Reshaping a minibinder against a Phytophthora core-binding domain protein

The target, a core-binding (CB) domain-containing protein from Phytophthora, possibly one domain of it: MADCDWGKLKEKIRGIRENTRSRTTYQKSYCRFLAWVVQNKSELVSAPFAERLGDTSDCSLHQLRSRVKEKLCPQSSIIPLEFEALTAEDCVTWLVTLTRKDGSGLSYSALNTHRASLFNLYRDYGCTMSKALESELTTYFKGLKHTLAKEASNGTG

The starting minibinder, 87 residues long: MNAETRRQLQDVFDLLRIPPSEITDEQVEMLEAYAGDLKEQIRELRRGRSGLPPKRREWVRFRNAQLSLVLAKVERRVAEARARAAQ

Here is the predicted structure of the unmutated complex.
């Protein structure tokens, strides 16, 4: 019994807690992405997952997000997207159209978390995001950071 | 963001997915029109900024940064298409 190693035990518990919280956050984010794809880019939804979702034509985005979350059962092993067909433009379209409930946009940091969720979506379904796609997303975020700095400077004019 | 603006951005990115070798003159004209719309949206957001609470002012700066980046991509594609047509 390693009673005297409280520091190591605390670190292990914190690590588990942080990983669980991060996975929950990423899953919420990529369920938003999947719902958006179903609604806006339905050709990218895999046929098995589209069948599992059923008729979604009457769903609001919120209703669709809930159905996607329900139908993404981990035991199903159904791959939800045609990952090889997904482009940087598709991902950026989603990121640009994201808003908060009050209609305001997300911070750079919040958007970066949504980018991380896309990486986790690939990982959770045994797929690897291509280096080209990763590079294009990185370039977009670098450009966004630079443009945001310029807009902050213009805000003083 | 309203549904019309969201649809417009989706249309822009759909056009940007088209390979430069396959884009038609009509599609380039559509991109030019969207560039104009993006410029106007950026201008309107800047004009409305001074009266906003700090949190919403930060959002406006962020949205304008996004729109400016999209506008730059559109303008580059249009310039590429015009250079290709001049050959």
């Amino acid at each position: 019994m390693a009673d005297c190693d409280w520091g190591k035990l605390k670190e292990k518990i914190r690590g588990i807690r942080e990983n669980t919280r991060s996975r929950t956050t990423y899953q919420k984010s990529y369920c938003r992405f999947l719902a958006w794809v179903v609604q806006n880019k339905s050709e990218l939804v895999s046929a098995p997952f589209a069948e599992r979702l059923g008729d979604t034509s009457d769903c609001s985005l919120h209703q669709l997000r809930s159905r996607v979350k329900e139908k993404l059962c981990p035991q199903s092993s159904i791959i939800p997207l045609e990952f090889e067909a997904l482009t940087a433009e598709d991902c950026v379209t989603w990121l640009v159209t994201l808003t908060r409930k009050d209609g305001s946009g997300l911070s750079y940091s919040a958007l970066n978390t949504h980018r991380a969720s896309l990486f986790n979506l690939y990982r959770d379904y045994g797929c690897t995001m291509s280096k080209a796609l990763e590079s294009e997303l990185t370039t977009y975020f670098k450009g966004l950071k630079h443009t945001l700095a310029k807009e902050a400077s213009n805000g003083t004019g | 963001m309203n549904a019309e603006t969201r649809r417009q951005l989706q249309d822009v990115f759909d056009l940007l997915r088209i390979p430069p070798s396959e884009i038609t003159d009509e599609q380039v004209e559509m991109l030019e029109a969207y560039a104009g719309d993006l410029k106007e949206q950026i201008r309107e957001l800047r004009r409305g900024r001074s009266g906003l609470p700090p949190k919403r002012r930060e959002w406006v700066r962020f949205r304008n940064a996004q729109l400016s980046l999209v506008l730059a991509k559109v303008e580059r594609r249009v310039a590429e298409a015009r250079a290709r047509a001049a050959q």

The site is mostly helical. Binder helix 1 lies across target Val92, Thr93, Val96 and Thr97, with salt bridges to Lys41 and Asp90. Helix 3 covers the target loop around Gly105 and a helical face from Tyr140 to Ala152, while helix 2 reaches target Glu151.

All structures here are computed, as is every verdict on binding; nothing is measured. Each variant is built on and compared with the incumbent, the best design so far.

1. R49N/A65K is expected to hurt badly. In the starting design, binder Ala65 sits against target Thr147 and Leu148, while binder Arg49 only grazes the surface. The variant has no reliable pose, but a long, charged lysine plausibly fits poorly where a methyl group rests.

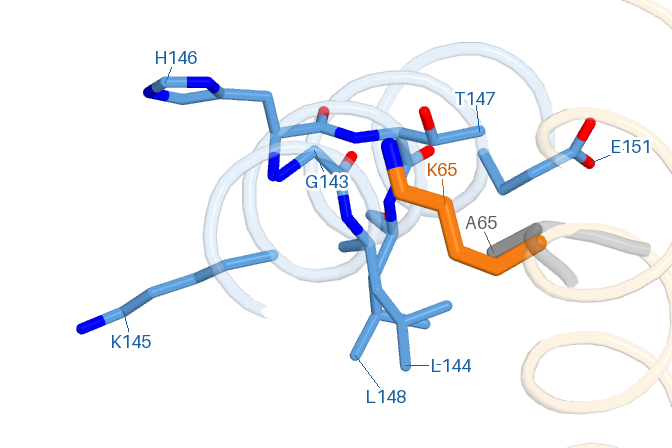
A65K laid onto the incumbent's pose near target Thr147 and Leu148, with the old side chain gray, the new one orange and target residues blue. Throughout, dashed lines are the polar contacts of just the one model drawn; a bond that most other predictions lack is treated as absent in the text.

2. R6Y/F62A/A65Q is expected to be a much weaker binder, and cannot be placed with confidence. In the incumbent, Arg6 touches target Thr97, and Phe62 spreads over target residues including Tyr108, Leu111 and Leu148. Alanine removes that ring while glutamine may crowd position 65, and their effects cannot be separated.

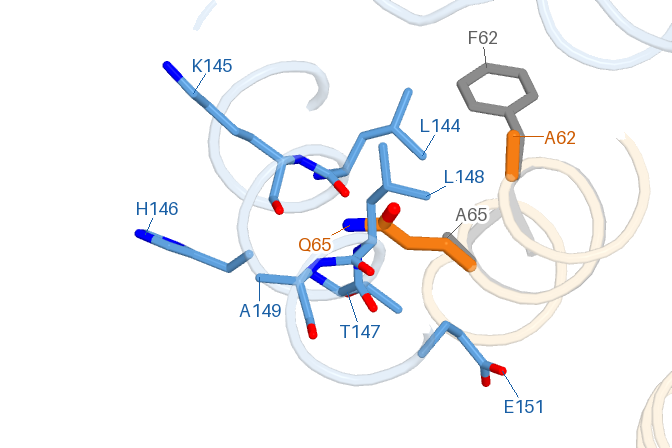
F62A and A65Q overlaid on the incumbent's pose, beside target Leu144, Thr147 and Leu148.

3. With R46P/A65L, the expectation is far weaker binding. No dependable pose emerges. Proline cannot make binder Arg46's salt bridge to target Glu151 and may distort helix 2. Leucine suits a nonpolar neighbor like target Leu148, so if position 65 contributes, size is the likelier problem.

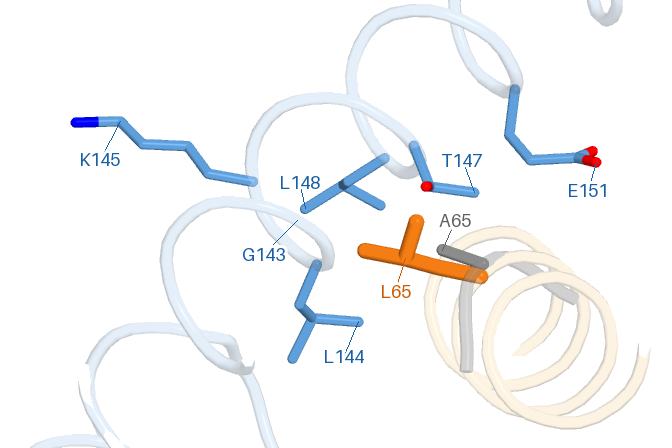
A65L superimposed on the incumbent's pose, with target Thr147 and Leu148.

4. F13Y/L69F is expected to hurt. Binder Phe13 rests on target Glu89, Val92, Thr93 and Val96, and binder Leu69 fits against target Tyr140, Gly143 and Leu144. The new contacts are uncertain, but an added hydroxyl may be costly to bury, and a rigid ring may not fit leucine's space.

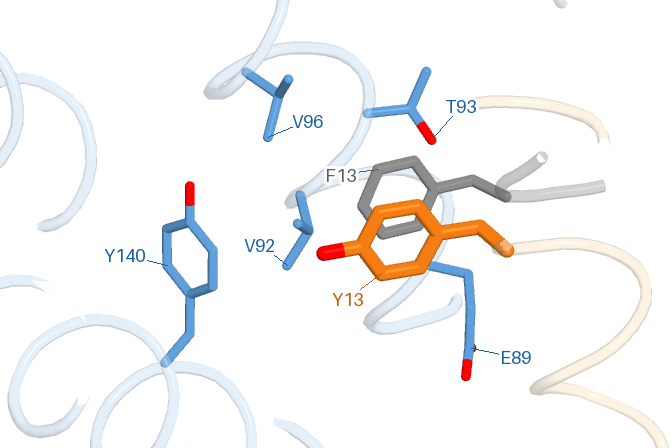
F13Y among target Glu89, Val92, Thr93 and Val96.

5. A weaker binder is expected from R6E/W59S/Q66L. It reverses a charge beside target Thr97, removes the tryptophan lying on target Ser104 and Gly105, and makes a lightly touching glutamine nonpolar. Lost coverage of the loop could matter, though there is no trustworthy pose to confirm it.

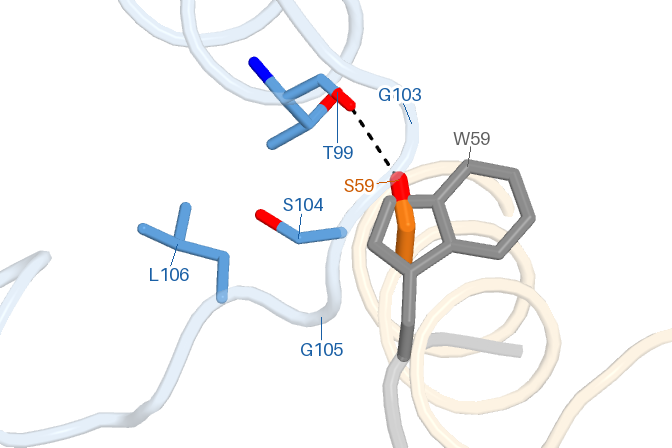
W59S beside the target loop containing Ser104 and Gly105.

6. F13I/A65H is expected to hurt severely, and leaves the binder's placement unresolved. Isoleucine lacks the broad face that binder Phe13 offers target Val92 and Thr93. Histidine is another larger replacement for binder Ala65 that accompanies a steep decline, which suggests there is little room there.

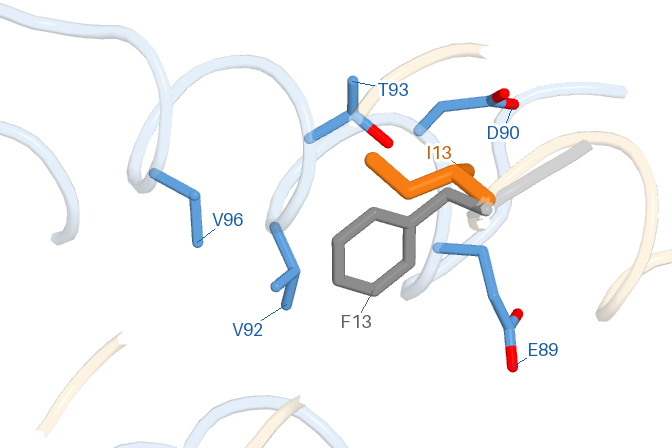
F13I laid onto the incumbent's pose against target Val92, Thr93 and Val96.

7. R63W/L69I is expected to be a weaker binder. Binder Arg63 hydrogen-bonds to the backbone of target Val96, a contact tryptophan may struggle to reproduce. Isoleucine branches closer to the backbone than leucine and could sit less comfortably on target Gly143 and Leu144. Without a settled pose, both explanations are tentative.

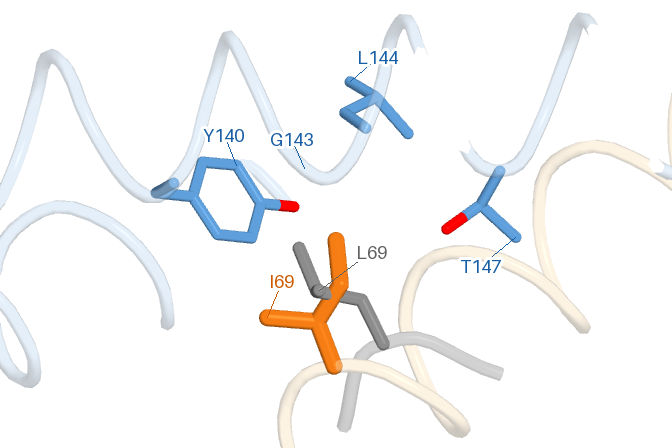
L69I facing target Tyr140, Gly143 and Leu144.

8. L9G/R63K is expected to hurt a great deal. Glycine deletes the side chain covering target Val96 and Thr97, and tends to loosen helices. Lysine keeps binder Arg63's charge but lacks its reach and branched hydrogen-bonding tip. How the variant would dock is unclear.

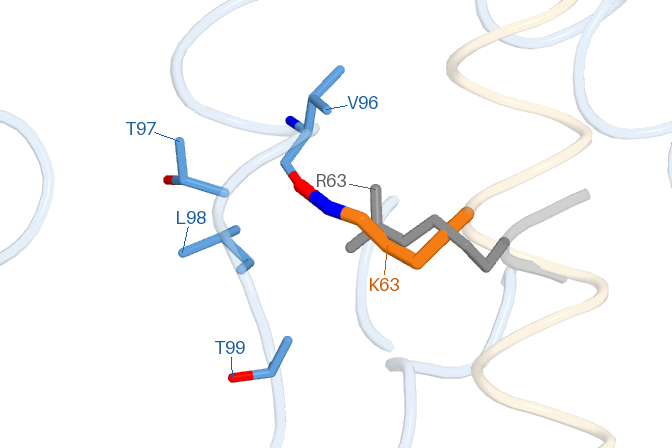
R63K near target Val96, Thr97 and Leu98.

9. M1Y/R49L/R61M gives what is expected to be a far weaker binder, so the starting design remains the incumbent. Its Met1 contacts target Thr97 and Gly103, while its Arg49 and Arg61 lie near target Glu151. The variant's pose is unreliable, but removing positive charge around that glutamate is a plausible cost.

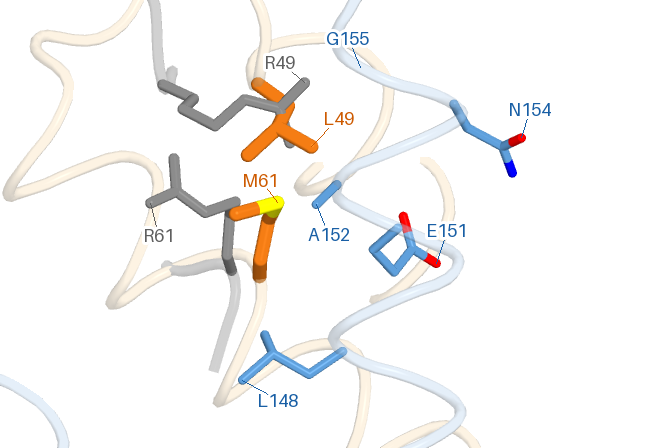
R61M and R49L around target Glu151, Ala152 and Asn154.

10. I42L/R56Q/W59R is expected to help, and becomes the incumbent. Where binder Trp59 lay on target Ser104 and Gly105, Arg59 touches Ser104 and forms a salt bridge with target Asp102. It also leans on target Arg100 despite their like charges. Neither Leu42 nor Gln56 of the binder holds a steady contact, and target Leu111 now meets binder Gln66 instead of Phe62. The salt bridge may explain the gain, but no variant isolates it.

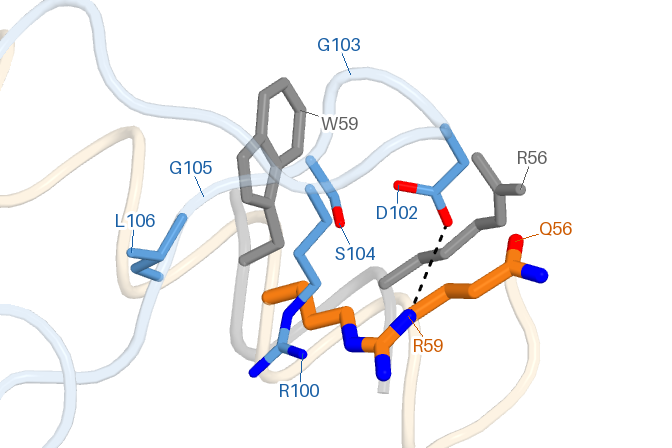
W59R and R56Q beside target Arg100, Asp102 and Ser104.

11. Much weaker binding is expected of R17N/R46M/L69E, which finds no convincing pose. It removes the arginines that pair with target Asp90 and Glu151. It also puts a carboxylate where leucine meets target Tyr140 and Leu144, probably an unfavorable place to bury charge.

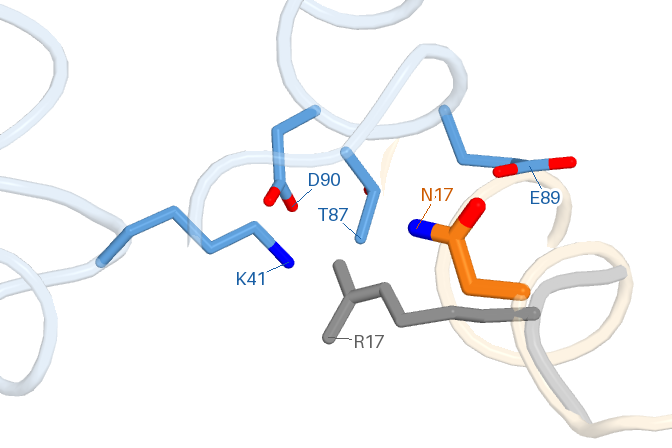
R17N overlaid on the incumbent's pose near target Lys41, Glu89 and Asp90.

12. L9M/L69F is expected to hurt sharply. Flexible methionine replaces the leucine on target Val96, and phenylalanine again replaces the leucine on target Gly143 and Leu144. The new contacts cannot be trusted, but both variants carrying L69F lose ground, consistent with an oversized ring.

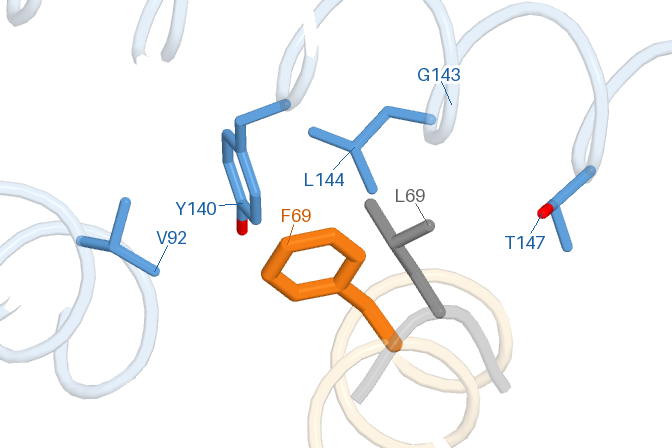
L69F against target Tyr140, Gly143 and Leu144.

13. L9I/K73F is expected to be a stronger binder, and both substitutions are carried forward. Binder Ile9 touches target Val96 and Thr97, where the incumbent's leucine reaches only Val96. Binder Lys73 has no steady partner, whereas Phe73 packs against target Tyr140. Binder Ala65 gains a backbone hydrogen bond to target Thr147, which binder Ser68 now touches too, while binder Gln66 loses target Leu144. Broader nonpolar packing is a likely benefit, from either substitution or both.

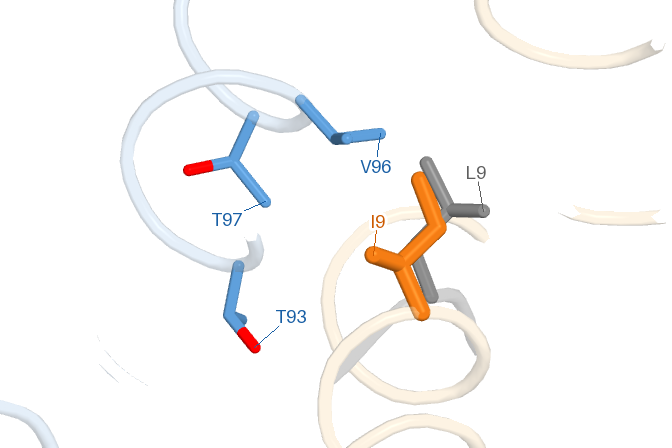
L9I next to target Thr93, Val96 and Thr97.

14. E22A/R49P/N64Q is expected to hurt heavily. In the incumbent, Arg49 forms a salt bridge with target Glu151, Asn64 rests against the same residue, and Glu22 has no steady contact. Proline removes the positive charge and may disrupt helix 2, although the pose is too uncertain to assign blame.

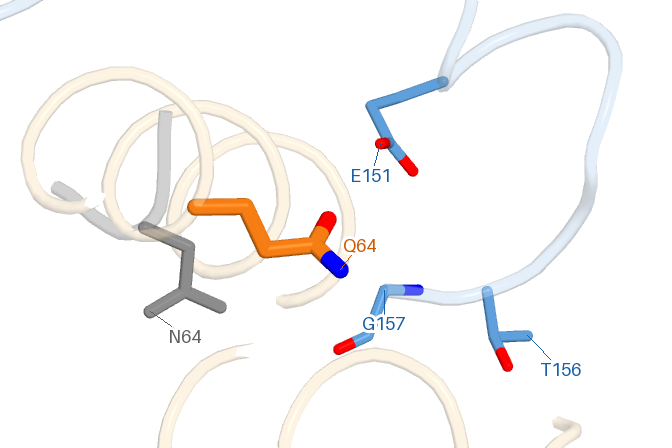
N64Q near target Glu151, Thr156 and Gly157.

15. E40A/F62V is expected to help, and is kept. Binder position 40 has no steady contact before or after. Val62 retains target Ser107 and Leu148 but gives up Gly105 and Leu106. Binder Arg59 picks up target Gly105, and binder Gln66 regains target Leu144. Meanwhile, binder Met1 loses target Thr99, and target Glu151 loses its salt bridge to binder Arg49 and its packing with Arg61. These mixed changes do not clearly explain the gain.

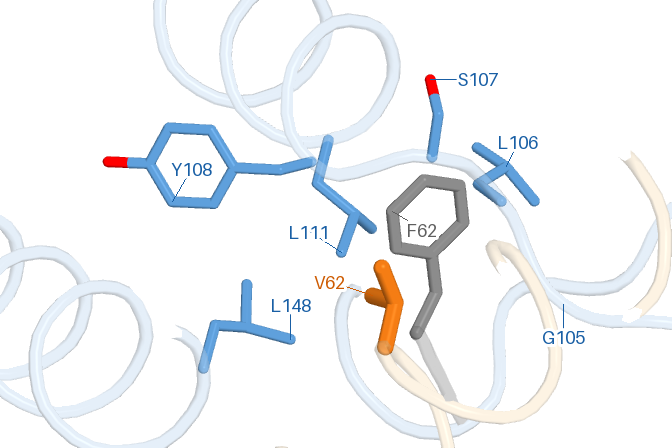
F62V among target Gly105, Leu106, Ser107 and Leu148.

The best design overall carries L9I/E40A/I42L/R56Q/W59R/F62V/K73F and is expected to be a far stronger binder than the start, with a confidently predicted interface.

Its sequence: MNAETRRQIQDVFDLLRIPPSEITDEQVEMLEAYAGDLKAQLRELRRGRSGLPPKQRERVRVRNAQLSLVLAFVERRVAEARARAAQ

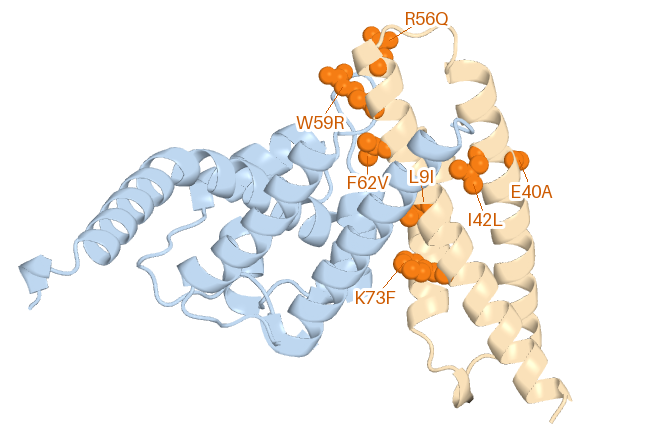
The final complex, with the target pale blue, the binder pale orange and side chains that differ from the start as orange spheres.

The predictions favor close nonpolar packing on two target patches. Around target Val92 to Thr97, the binder does best with isoleucine at 9 and phenylalanine at 13. Along target Tyr140 to Leu148, it does best with a small alanine at 65, leucine at 69 and an aromatic ring at 73. Valine is enough at binder position 62, despite the original phenylalanine's wide reach.

Around these patches, the favored side chains are polar. Binder Gln10 hydrogen-bonds to target Asn40, and binder Asp14 and Arg17 pair with target Lys41 and Asp90. Binder Arg49, Arg63 and Gln66 hydrogen-bond to the target's backbone, and binder Arg59 lies along the loop from Arg100 to Gly105.

The predictions disfavor larger residues at binder position 65, replacing Phe13, Arg63 or Leu69, putting proline or glycine into the helices, and stripping away the arginines near target Asp90 and Glu151. Because every variant combines substitutions, these preferences are inferred from patterns, and none is established for a single position alone.